# Designing an antibody Fv against a Flavobacteriaceae Hpt domain-containing protein

Target sequence: MDEVPNLDYICKLSAGNVTIKNKLINILKEEFPQDVINYHRKINNNELIEASQNVHKIKHKIMILGLVEDYNLSIKHELSLKENNIFFKEDFEIILKKISDYIIKIQE

Starting Fv, numbered sequentially along each chain: VH: QVQLQQWGAGLLKPSETLSLTCGVYGESLSGYYWSWVRQPPGKRLEWIGEIRRKGGSLYHPSLKSRVTISLDMSKNQFSLNLTSVTAADTAVYFCARVNYRRSLSLQPWGQGTLVTVSS VL: DIQMTQSPSFVSASVGDRVTITCRASQGIENNVAWYQQKPGKAPKLVIYAIKPLQSGVPSRFSGSGSGTEFTLTISSLQPEDFATYYCQHDIYYTSFGQGTKLEIK

The two are predicted to dock like this:
Amino acid sequence: MDEVPNLDYICKLSAGNVTIKNKLINILKEEFPQDVINYHRKINNNELIEASQNVHKIKHKIMILGLVEDYNLSIKHELSLKENNIFFKEDFEIILKKISDYIIKIQE
Amino acid sequence: QVQLQQWGAGLLKPSETLSLTCGVYGESLSGYYWSWVRQPPGKRLEWIGEIRRKGGSLYHPSLKSRVTISLDMSKNQFSLNLTSVTAADTAVYFCARVNYRRSLSLQPWGQGTLVTVSS
Amino acid sequence: DIQMTQSPSFVSASVGDRVTITCRASQGIENNVAWYQQKPGKAPKLVIYAIKPLQSGVPSRFSGSGSGTEFTLTISSLQPEDFATYYCQHDIYYTSFGQGTKLEIK
């Protein structure tokens, strides 16, 4: 079964504190869209080493959303970009789309 | 439900090119990664590489200069070419599907093809 | 590159025995460990993926555990059909298999 993004880890990190939970969610909503824009800009400019740095940032947000298999693929993509290889690009972009769609739907 | 069936020449002379094909039945190539693995007689499994549509291929560094994995989307097949073979390339060769959502584990596998490189 | 080292290389055991096979990684890894069973003349068969989950059709006597650099496959009560060679696998960037553990009848 495909993994679905969820807030279980964020809830765990916030330890029942609603203010902390909402702050973490707001940081995600603000940062992730910009992270995706920066990643695509680097990919489109063929700046693969810099794109790997964007993937490094993004994978931590993937982990926070409980996407274990997607996090593992993101590690592979980061490493492949450092080797000037885009082997995992298509699947990584599917992950980005999945998270982008989820974030739009999050209610506070 | 998904089946992999492989074919190709099993006896080669040194310096020839190994060429194997794997047919995929019951699903499209485009949804998965596809891999070749070999096993020399009495030895461990050795990963050769894998391929994905649009993503290209990824090869083990020790074989990268000699290996090509290709997709044929019209026939729903993928292939292995290994150039300049020697006796060290004698092995059973397997194709396999890579399950991205199961820690990139390999299931199902083809039936295996023994390739012997003569002296 | 991440190297996988299995121990022991051979196990001689009887039906009903409990057997544990260990796989060690040269550096820490996440959930990308799988275990395969291979019988002579056959393709490998996936037993466990992502350290613990059993592949469909695998008996519950098989279990996996581990974290960091050490991972185990345990068979709680050996059956005649379990005598085979077992391989661990990691798949972070380049896939790598352990050297195998041959499980033989005592």
């Amino acid at each position: 079964m495909d993994e679905v993004p969820n807030l279980d880890y964020i809830c765990k990190l916030s330890a029942g504190n609603v203010t902390i939970k909402n702050k973490l969610i707001n940081i995600l909503k603000e940062e992730f869209p910009q992270d995706v824009i920066n990643y695509h800009r680097k990919i489109n400019n063929n700046e693969l080493i810099e794109a790997s740095q964007n993937v490094h940032k993004i994978k931590h947000k993937i982990m926070i959303l409980g996407l274990v298999e997607d996090y593992n693929l993101s590690i592979k993509h980061e490493l492949s970009l450092k080797e000037n290889n885009i082997f995992f690009k298509e699947d990584f972009e599917i992950i980005l789309k999945k998270i982008s769609d989820y974030i739009i739907k999050i209610q506070e | 439900q998904v089946q992999l069936q492989q074919w190709g020449a099993g006896l080669l002379k040194p310096s020839e090119t190994l060429s194997l094909t794997c047919g995929v039945y019951g699903e499209s190539l485009s949804g998965y990664y596809w891999s070749w693995v070999r096993q020399p007689p009495g030895k461990r499994l050795e990963w050769i590489g894998e391929i994905r549509r649009k993503g290209g291929s990824l090869y083990h560094p020790s074989l990268k200069s000699r290996v090509t994995i290709s997709l044929d989307m019209s026939k729903n097949q993928f292939s292995l070419n290994l150039t300049s073979v020697t006796a060290a390339d004698t092995a059973v060769y397997f194709c396999a599907r890579v399950n991205y959502r199961r820690s990139l584990s390999l299931q199902p596998w083809g039936q295996g093809t023994l390739v012997t490189v003569s002296s | 590159d991440i190297q996988m080292t299995q121990s022991p290389s051979f196990v001689s055991a009887s039906v009903g025995d409990r057997v544990t096979i260990t796989c060690r990684a040269s550096q820490g890894i996440e959930n990308n460990v799988a275990w395969y069973q291979q019988k002579p003349g056959k393709a490998p068969k996936l037993v466990i993926y992502a350290i613990k989950p059993l592949q469909s059709g695998v008996p519950s006597r098989f279990s996996g555990s581990g974290s960091g650099t050490e991972f185990t496959l345990t068979i709680s009560s050996l059956q005649p059909e379990d005598f085979a060679t077992y391989y661990c696998q990691h798949d972070i960037y380049y896939t790598s298999f352990g050297q195998g553990t041959k499980l033989e009848i005592k």

All structures and effects on binding described here were predicted by computer, not measured.

## Round 1: light I92Y

Light I92, in CDR-L3, became tyrosine; its original contacts were unknown because the starting Fv could not be placed reliably. Predicted binding was greatly improved, and this design became the parent sequence. Y92 rested against target I75, where its broad ring may have supplied a hydrophobic anchor that helped settle the complex.

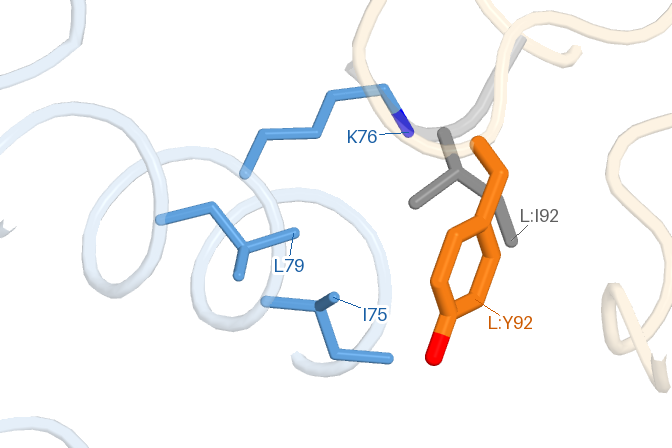
Light I92Y near target I75, K76 and L79, with the old side chain gray, the new one orange and target residues blue. Only one of the repeated predictions is pictured each time, with dashes for its possible hydrogen bonds; the text goes by what most predictions agree on, which may be fewer bonds.

## Round 2: heavy L58V

Heavy L58, a CDR-H2 residue lying against target F87 and F88, was shortened to valine. The variant was a far poorer predicted binder and was dropped. It had no reliable docked position, suggesting that leucine's reach toward the phenylalanines helped hold the interface together.

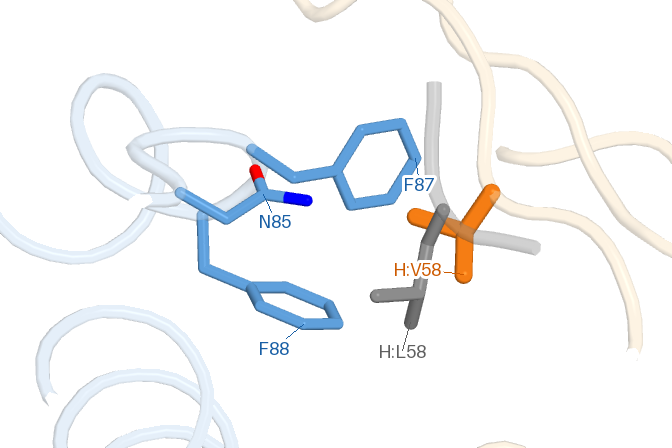
Heavy L58V beside target N85, F87 and F88.

## Round 3: heavy Y33G and light N32S

Heavy Y33 in CDR-H1 became glycine, and light N32 in CDR-L1 became serine. Y33 had packed against target F87, F88 and D91, hydrogen-bonding to D91, while N32 had touched target N72 and hydrogen-bonded to K76. The pair was predicted to be very harmful and was discarded.

G33 made no lasting contact, S32 only grazed its former partners, and heavy Y100 lost its hydrogen bond to target D70. Removing the aromatic ring was a plausible cause, but neither change was tested alone.

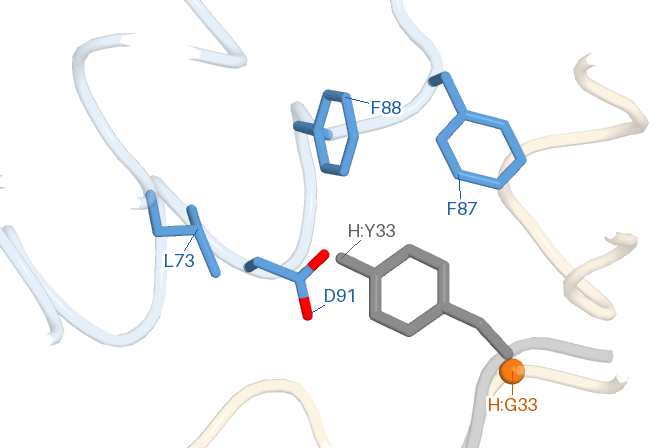
Heavy Y33G with target L73, F87, F88 and D91.

## Round 4: heavy Y100D

Aspartate replaced heavy Y100 in CDR-H3, which had contacted target L73 and hydrogen-bonded to D70. Predicted binding was essentially unchanged, and the parent sequence stayed.

D100 did not engage the target steadily. However, heavy R52 gained a salt bridge to target E90 and a hydrogen bond to the F87 backbone, and heavy R102 replaced R101 in pairing with target D2. These shifts may have offset the loss.

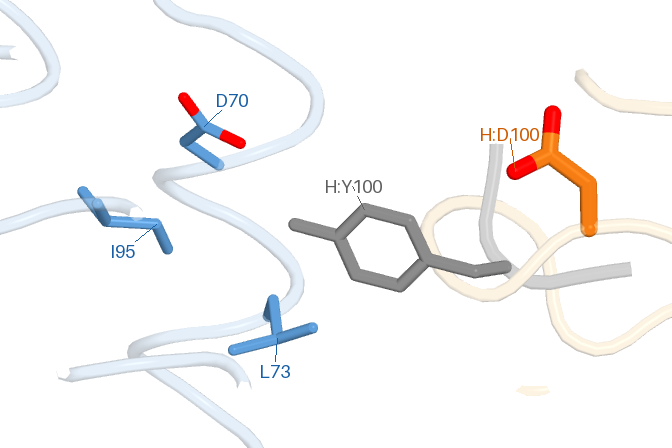
Heavy Y100D with target D70, L73 and I95.

## Round 5: heavy G56W

Heavy G56 in CDR-H2, which only brushed target F87, became tryptophan. This was a poorer predicted binder and was not kept. W56 lay against target I86 and F87, and heavy R52 and K54 gained salt bridges to target E90. The added contacts did not explain the decline; the loop may have depended on glycine's backbone freedom.

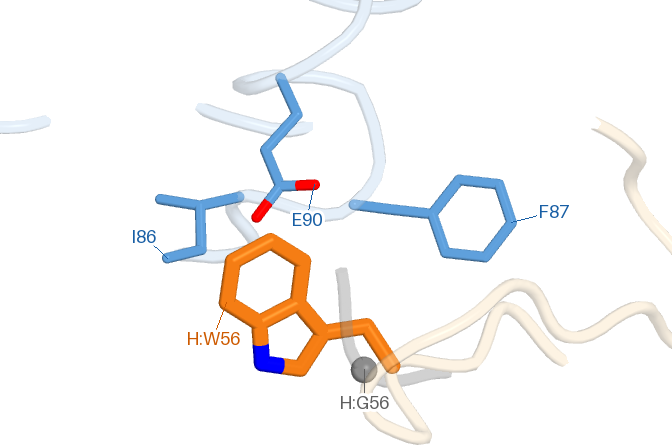
Heavy G56W near target I86, F87 and E90.

## Round 6: heavy G55L

The adjacent heavy G55, in faint contact with target I86 and F87, became leucine. Predicted binding was reduced, so glycine stayed. L55 packed against target F87 and E90, heavy R52 paired with E90, and heavy Y33 hydrogen-bonded to the F87 backbone. Extra contacts again brought no benefit, perhaps because a side chain strained the loop.

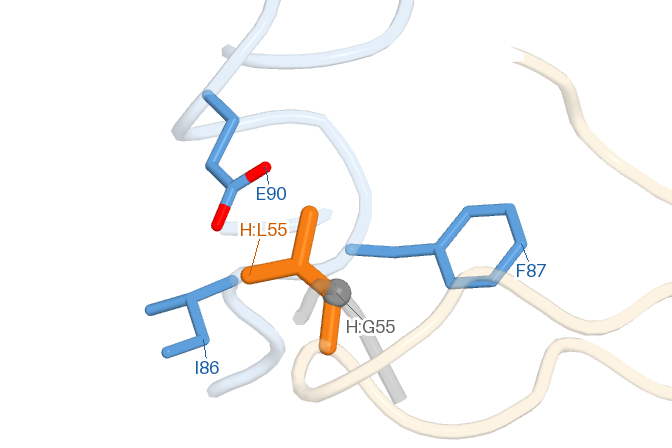
Heavy L55 in place of G55, with target I86, F87 and E90.

## Round 7: heavy L104F

Heavy L104 in CDR-H3, which leaned on target K76, became phenylalanine. The change was predicted to be helpful and entered the parent sequence.

F104 kept K76 and also reached target L73 and F88, probably covering this largely nonpolar surface more fully. Heavy Y100 gained contact with target D91, although light N32 lost its hydrogen bond to K76.

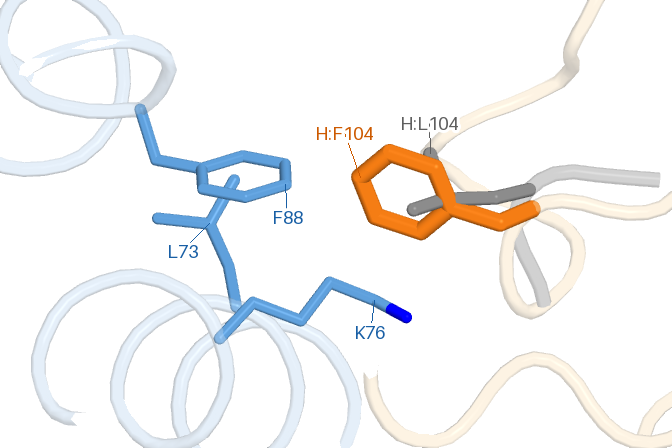
Heavy L104F among target L73, K76 and F88.

## Round 8: heavy S57T

Threonine replaced heavy S57, a CDR-H2 residue that skimmed target N85 and F87. The change was predicted to be harmless but offered no gain and was left out. T57 made a backbone hydrogen bond to N85, and heavy R101 gained a salt bridge to target E3; neither appeared to add much.

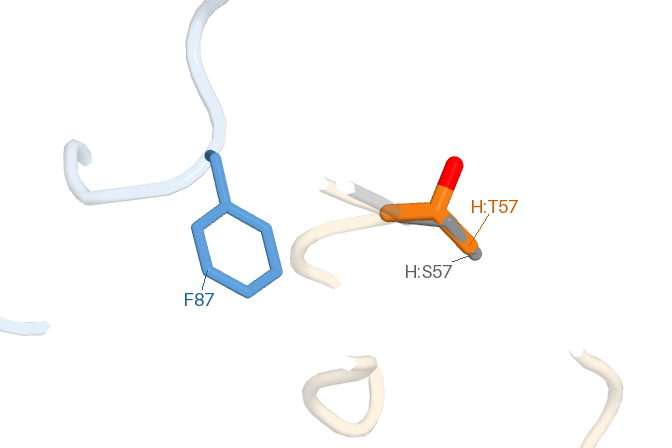
Heavy S57T beside target F87.

## Round 9: heavy R102S

Heavy R102 in CDR-H3, only marginally in contact with target E69, became serine. Predicted binding was about the same, and the parent sequence was retained. S102 grazed E69 as well, while heavy R101 paired with target E3. The charge at 102 seemed dispensable.

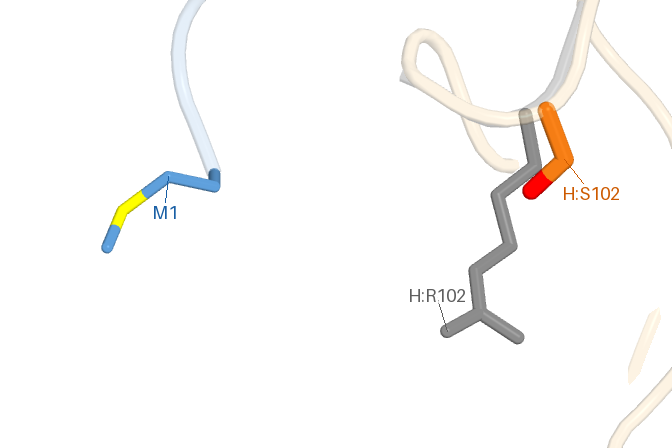
Heavy R102S near target M1.

## Round 10: heavy G56Q

Heavy G56, at the fringe of target F87, was changed to glutamine. The result was a poorer predicted binder and was set aside. Q56 packed against target I86 and F87, while heavy R53 and R101 gained salt bridges to target E90 and E3, respectively. Both aromatic and polar replacements had now fared worse, consistent with a need for glycine itself.

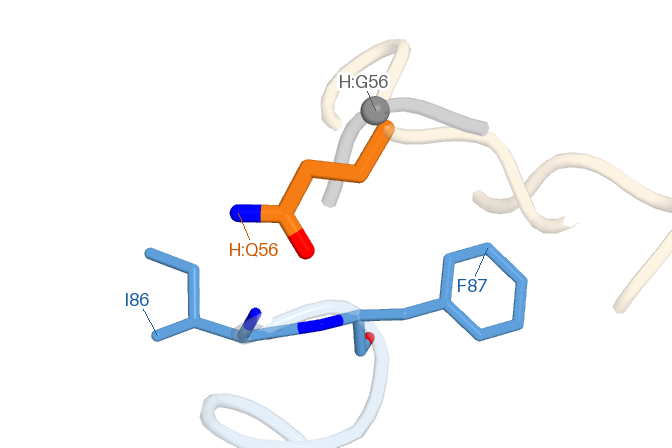
Heavy G56Q with target I86 and F87.

## Round 11: heavy F104D

Aspartate replaced heavy F104, whose ring lay against target L73, K76 and F88. Predicted binding was sharply reduced, and phenylalanine stayed.

D104 formed a salt bridge with K76 but gave up the packing. Heavy Y100 also lost target D91, and light Y92 lost its backbone hydrogen bond to K76. An ion pair apparently could not substitute for nonpolar coverage here.

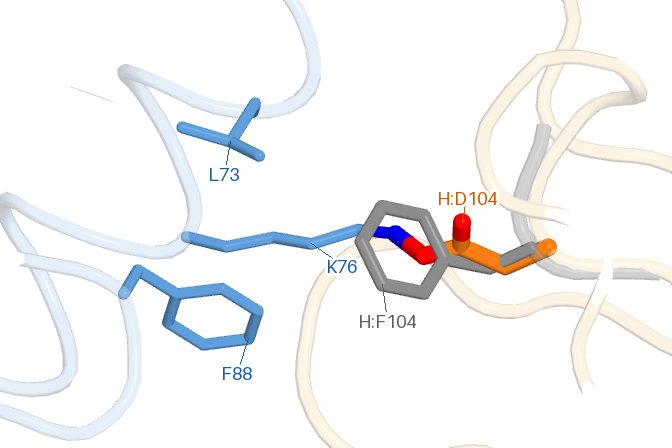
Heavy F104D with target L73, K76 and F88.

## Round 12: heavy R52Y and R101L

Heavy R52 in CDR-H2 became tyrosine, and heavy R101 in CDR-H3 became leucine. R52 had rested on target F87 and formed a salt bridge with D91; R101 had paired with target D2 and D70, despite lying near the positive K98. The combination was a much poorer predicted binder and was dropped.

Y52 still touched F87 and hydrogen-bonded to D91, while L101 packed against target M1 and E69. Losing positive charge opposite an acidic surface probably hurt, though each change's share was unknown.

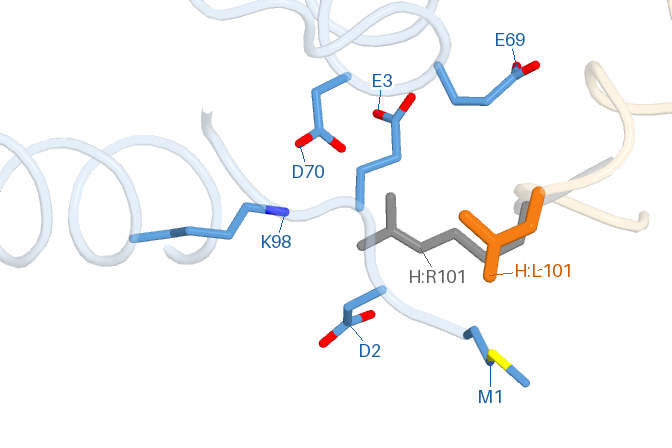
Heavy R101L with target M1, D2, E3, E69, D70 and K98.

## Round 13: light Y93S

Light Y93 in CDR-L3 became serine. Its side chain had spanned target K76, L79, S80, E83 and F88, hydrogen-bonding to E83. The change was predicted to be very harmful and was not adopted.

S93 made only a backbone hydrogen bond to K76, and light Y92 lost its own. Serine was presumably too short to cover the helix or reach E83.

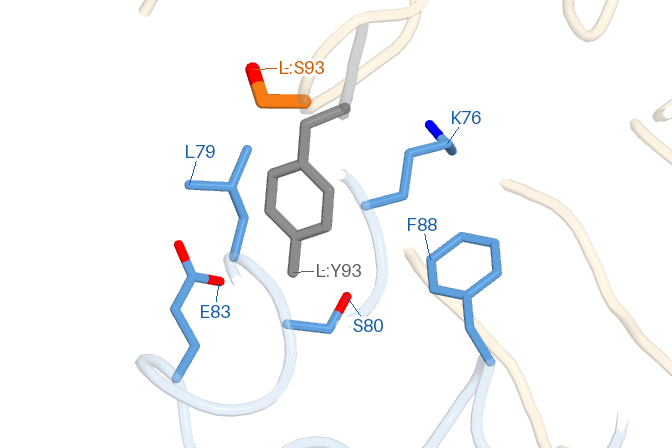
Light Y93S with target K76, L79, S80, E83 and F88.

## Round 14: heavy R102S and light N32T

Heavy R102 became serine and light N32 became threonine; they had made only glancing contact with target E69 and N72, respectively. Predicted binding was improved, and both changes joined the parent sequence.

T32 packed against N72 and light E30 against target I75, while S102 stayed peripheral. Light Y93 took over from Y92 in the backbone hydrogen bond to target K76, and both heavy F104 and light Y93 lost target F88. Because R102S alone had been neutral, the gain probably came from a snugger CDR-L1 fit with threonine, alone or in combination.

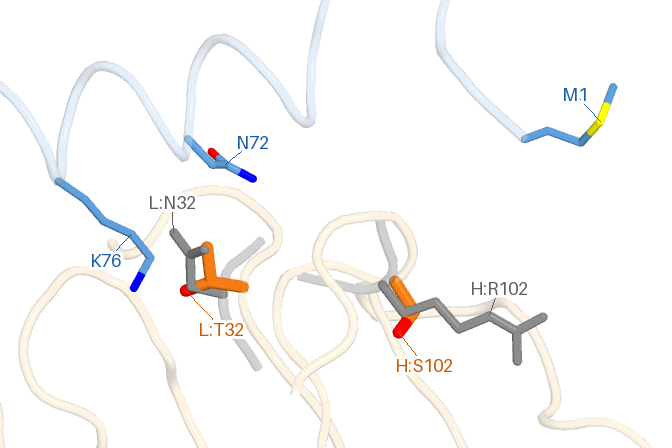
Light N32T and heavy R102S with target M1, N72 and K76.

## Round 15: heavy Y100I and R101H

Heavy Y100 became isoleucine and heavy R101 became histidine. Y100 had touched target E69 and L73 and hydrogen-bonded to D70; R101 had formed salt bridges with target D2, E3, E69 and D70. The pair was predicted to be harmful and was discarded.

I100 made only faint contacts, and H101 lay against target M1 and D2 without salt bridges. Since Y100D had been tolerated in an earlier parent sequence, losing arginine was the likelier cause, though it was not isolated.

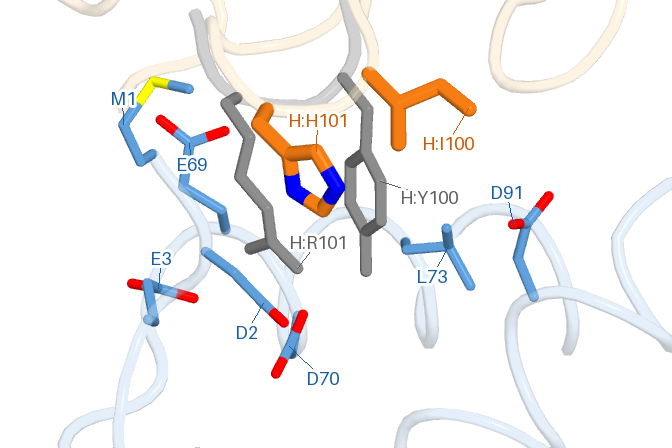
Heavy Y100I and R101H with target M1, D2, E3, E69, D70, L73 and D91.

## Round 16: heavy S57N

Heavy S57, still just brushing target N85 and F87, became asparagine. Predicted binding was effectively unchanged, so serine remained. Like threonine, N57 made a backbone hydrogen bond to N85, suggesting that this edge position accepted various small polar residues.

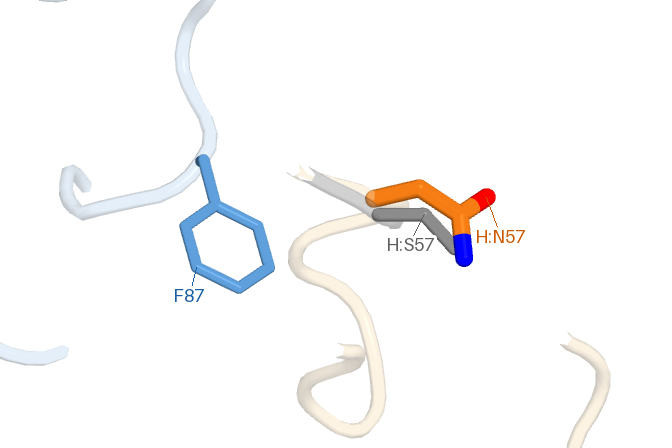
Heavy S57N beside target F87.

## Round 17: heavy E50N and I51V

In CDR-H2, heavy E50 became asparagine and heavy I51 became valine. E50 had packed against target F87, which I51 only skimmed. The pair was predicted to be neutral and was not carried forward.

Both replacements preserved those contacts, which may explain the tolerance. Heavy F104 regained target F88, while light Y93 lost its backbone hydrogen bond to target K76.

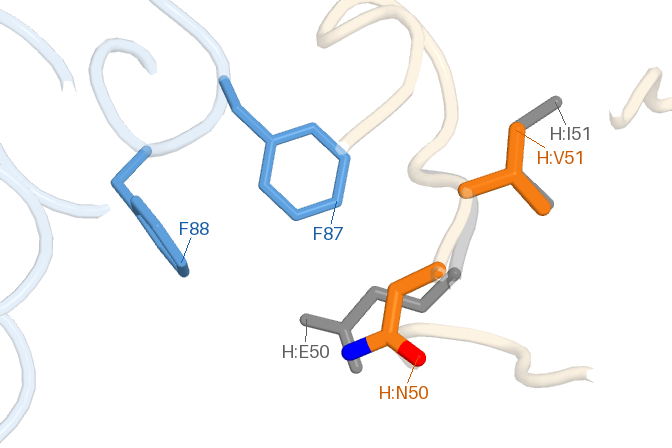
Heavy E50N and I51V near target F87 and F88.

## Final design

The best design came from round 14 and carried light I92Y and N32T with heavy L104F and R102S. It was a far better predicted binder than the start, with a confidently modelled interface.

Final sequence: VH: QVQLQQWGAGLLKPSETLSLTCGVYGESLSGYYWSWVRQPPGKRLEWIGEIRRKGGSLYHPSLKSRVTISLDMSKNQFSLNLTSVTAADTAVYFCARVNYRSSFSLQPWGQGTLVTVSS VL: DIQMTQSPSFVSASVGDRVTITCRASQGIENTVAWYQQKPGKAPKLVIYAIKPLQSGVPSRFSGSGSGTEFTLTISSLQPEDFATYYCQHDYYYTSFGQGTKLEIK

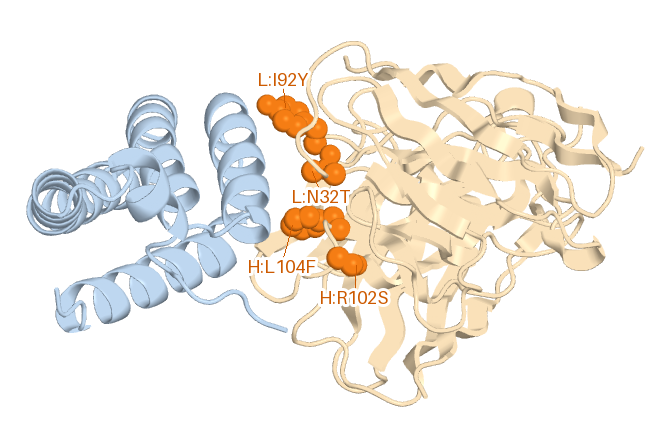
The final complex, with the target pale blue, the binder pale orange and side chains that differ from the start as orange spheres.

## What this target wants from a binder

The predictions favored aromatic side chains along the target's helical face: tyrosine at light 92 against I75, tyrosine at light 93 across K76 to E83, and phenylalanine at heavy 104 over L73 and K76. Target F87 and F88 were best served by heavy L58, alongside heavy Y33. Threonine at light 32 appeared to suit target N72.

The preferred designs also kept heavy R101 facing target D2, E3, E69 and D70, and heavy R52 facing target D91, although support for these arginines and Y33 came from paired changes. Light D91 paired with target K76 in the final model but was never varied. Heavy 50, 51, 57, 100 and 102 tolerated some substitutions.

The predictions argued against shortening heavy L58 or light Y93, trading the ring at heavy 104 for an acid, and replacing heavy G55 or G56, even when the larger side chain added contacts.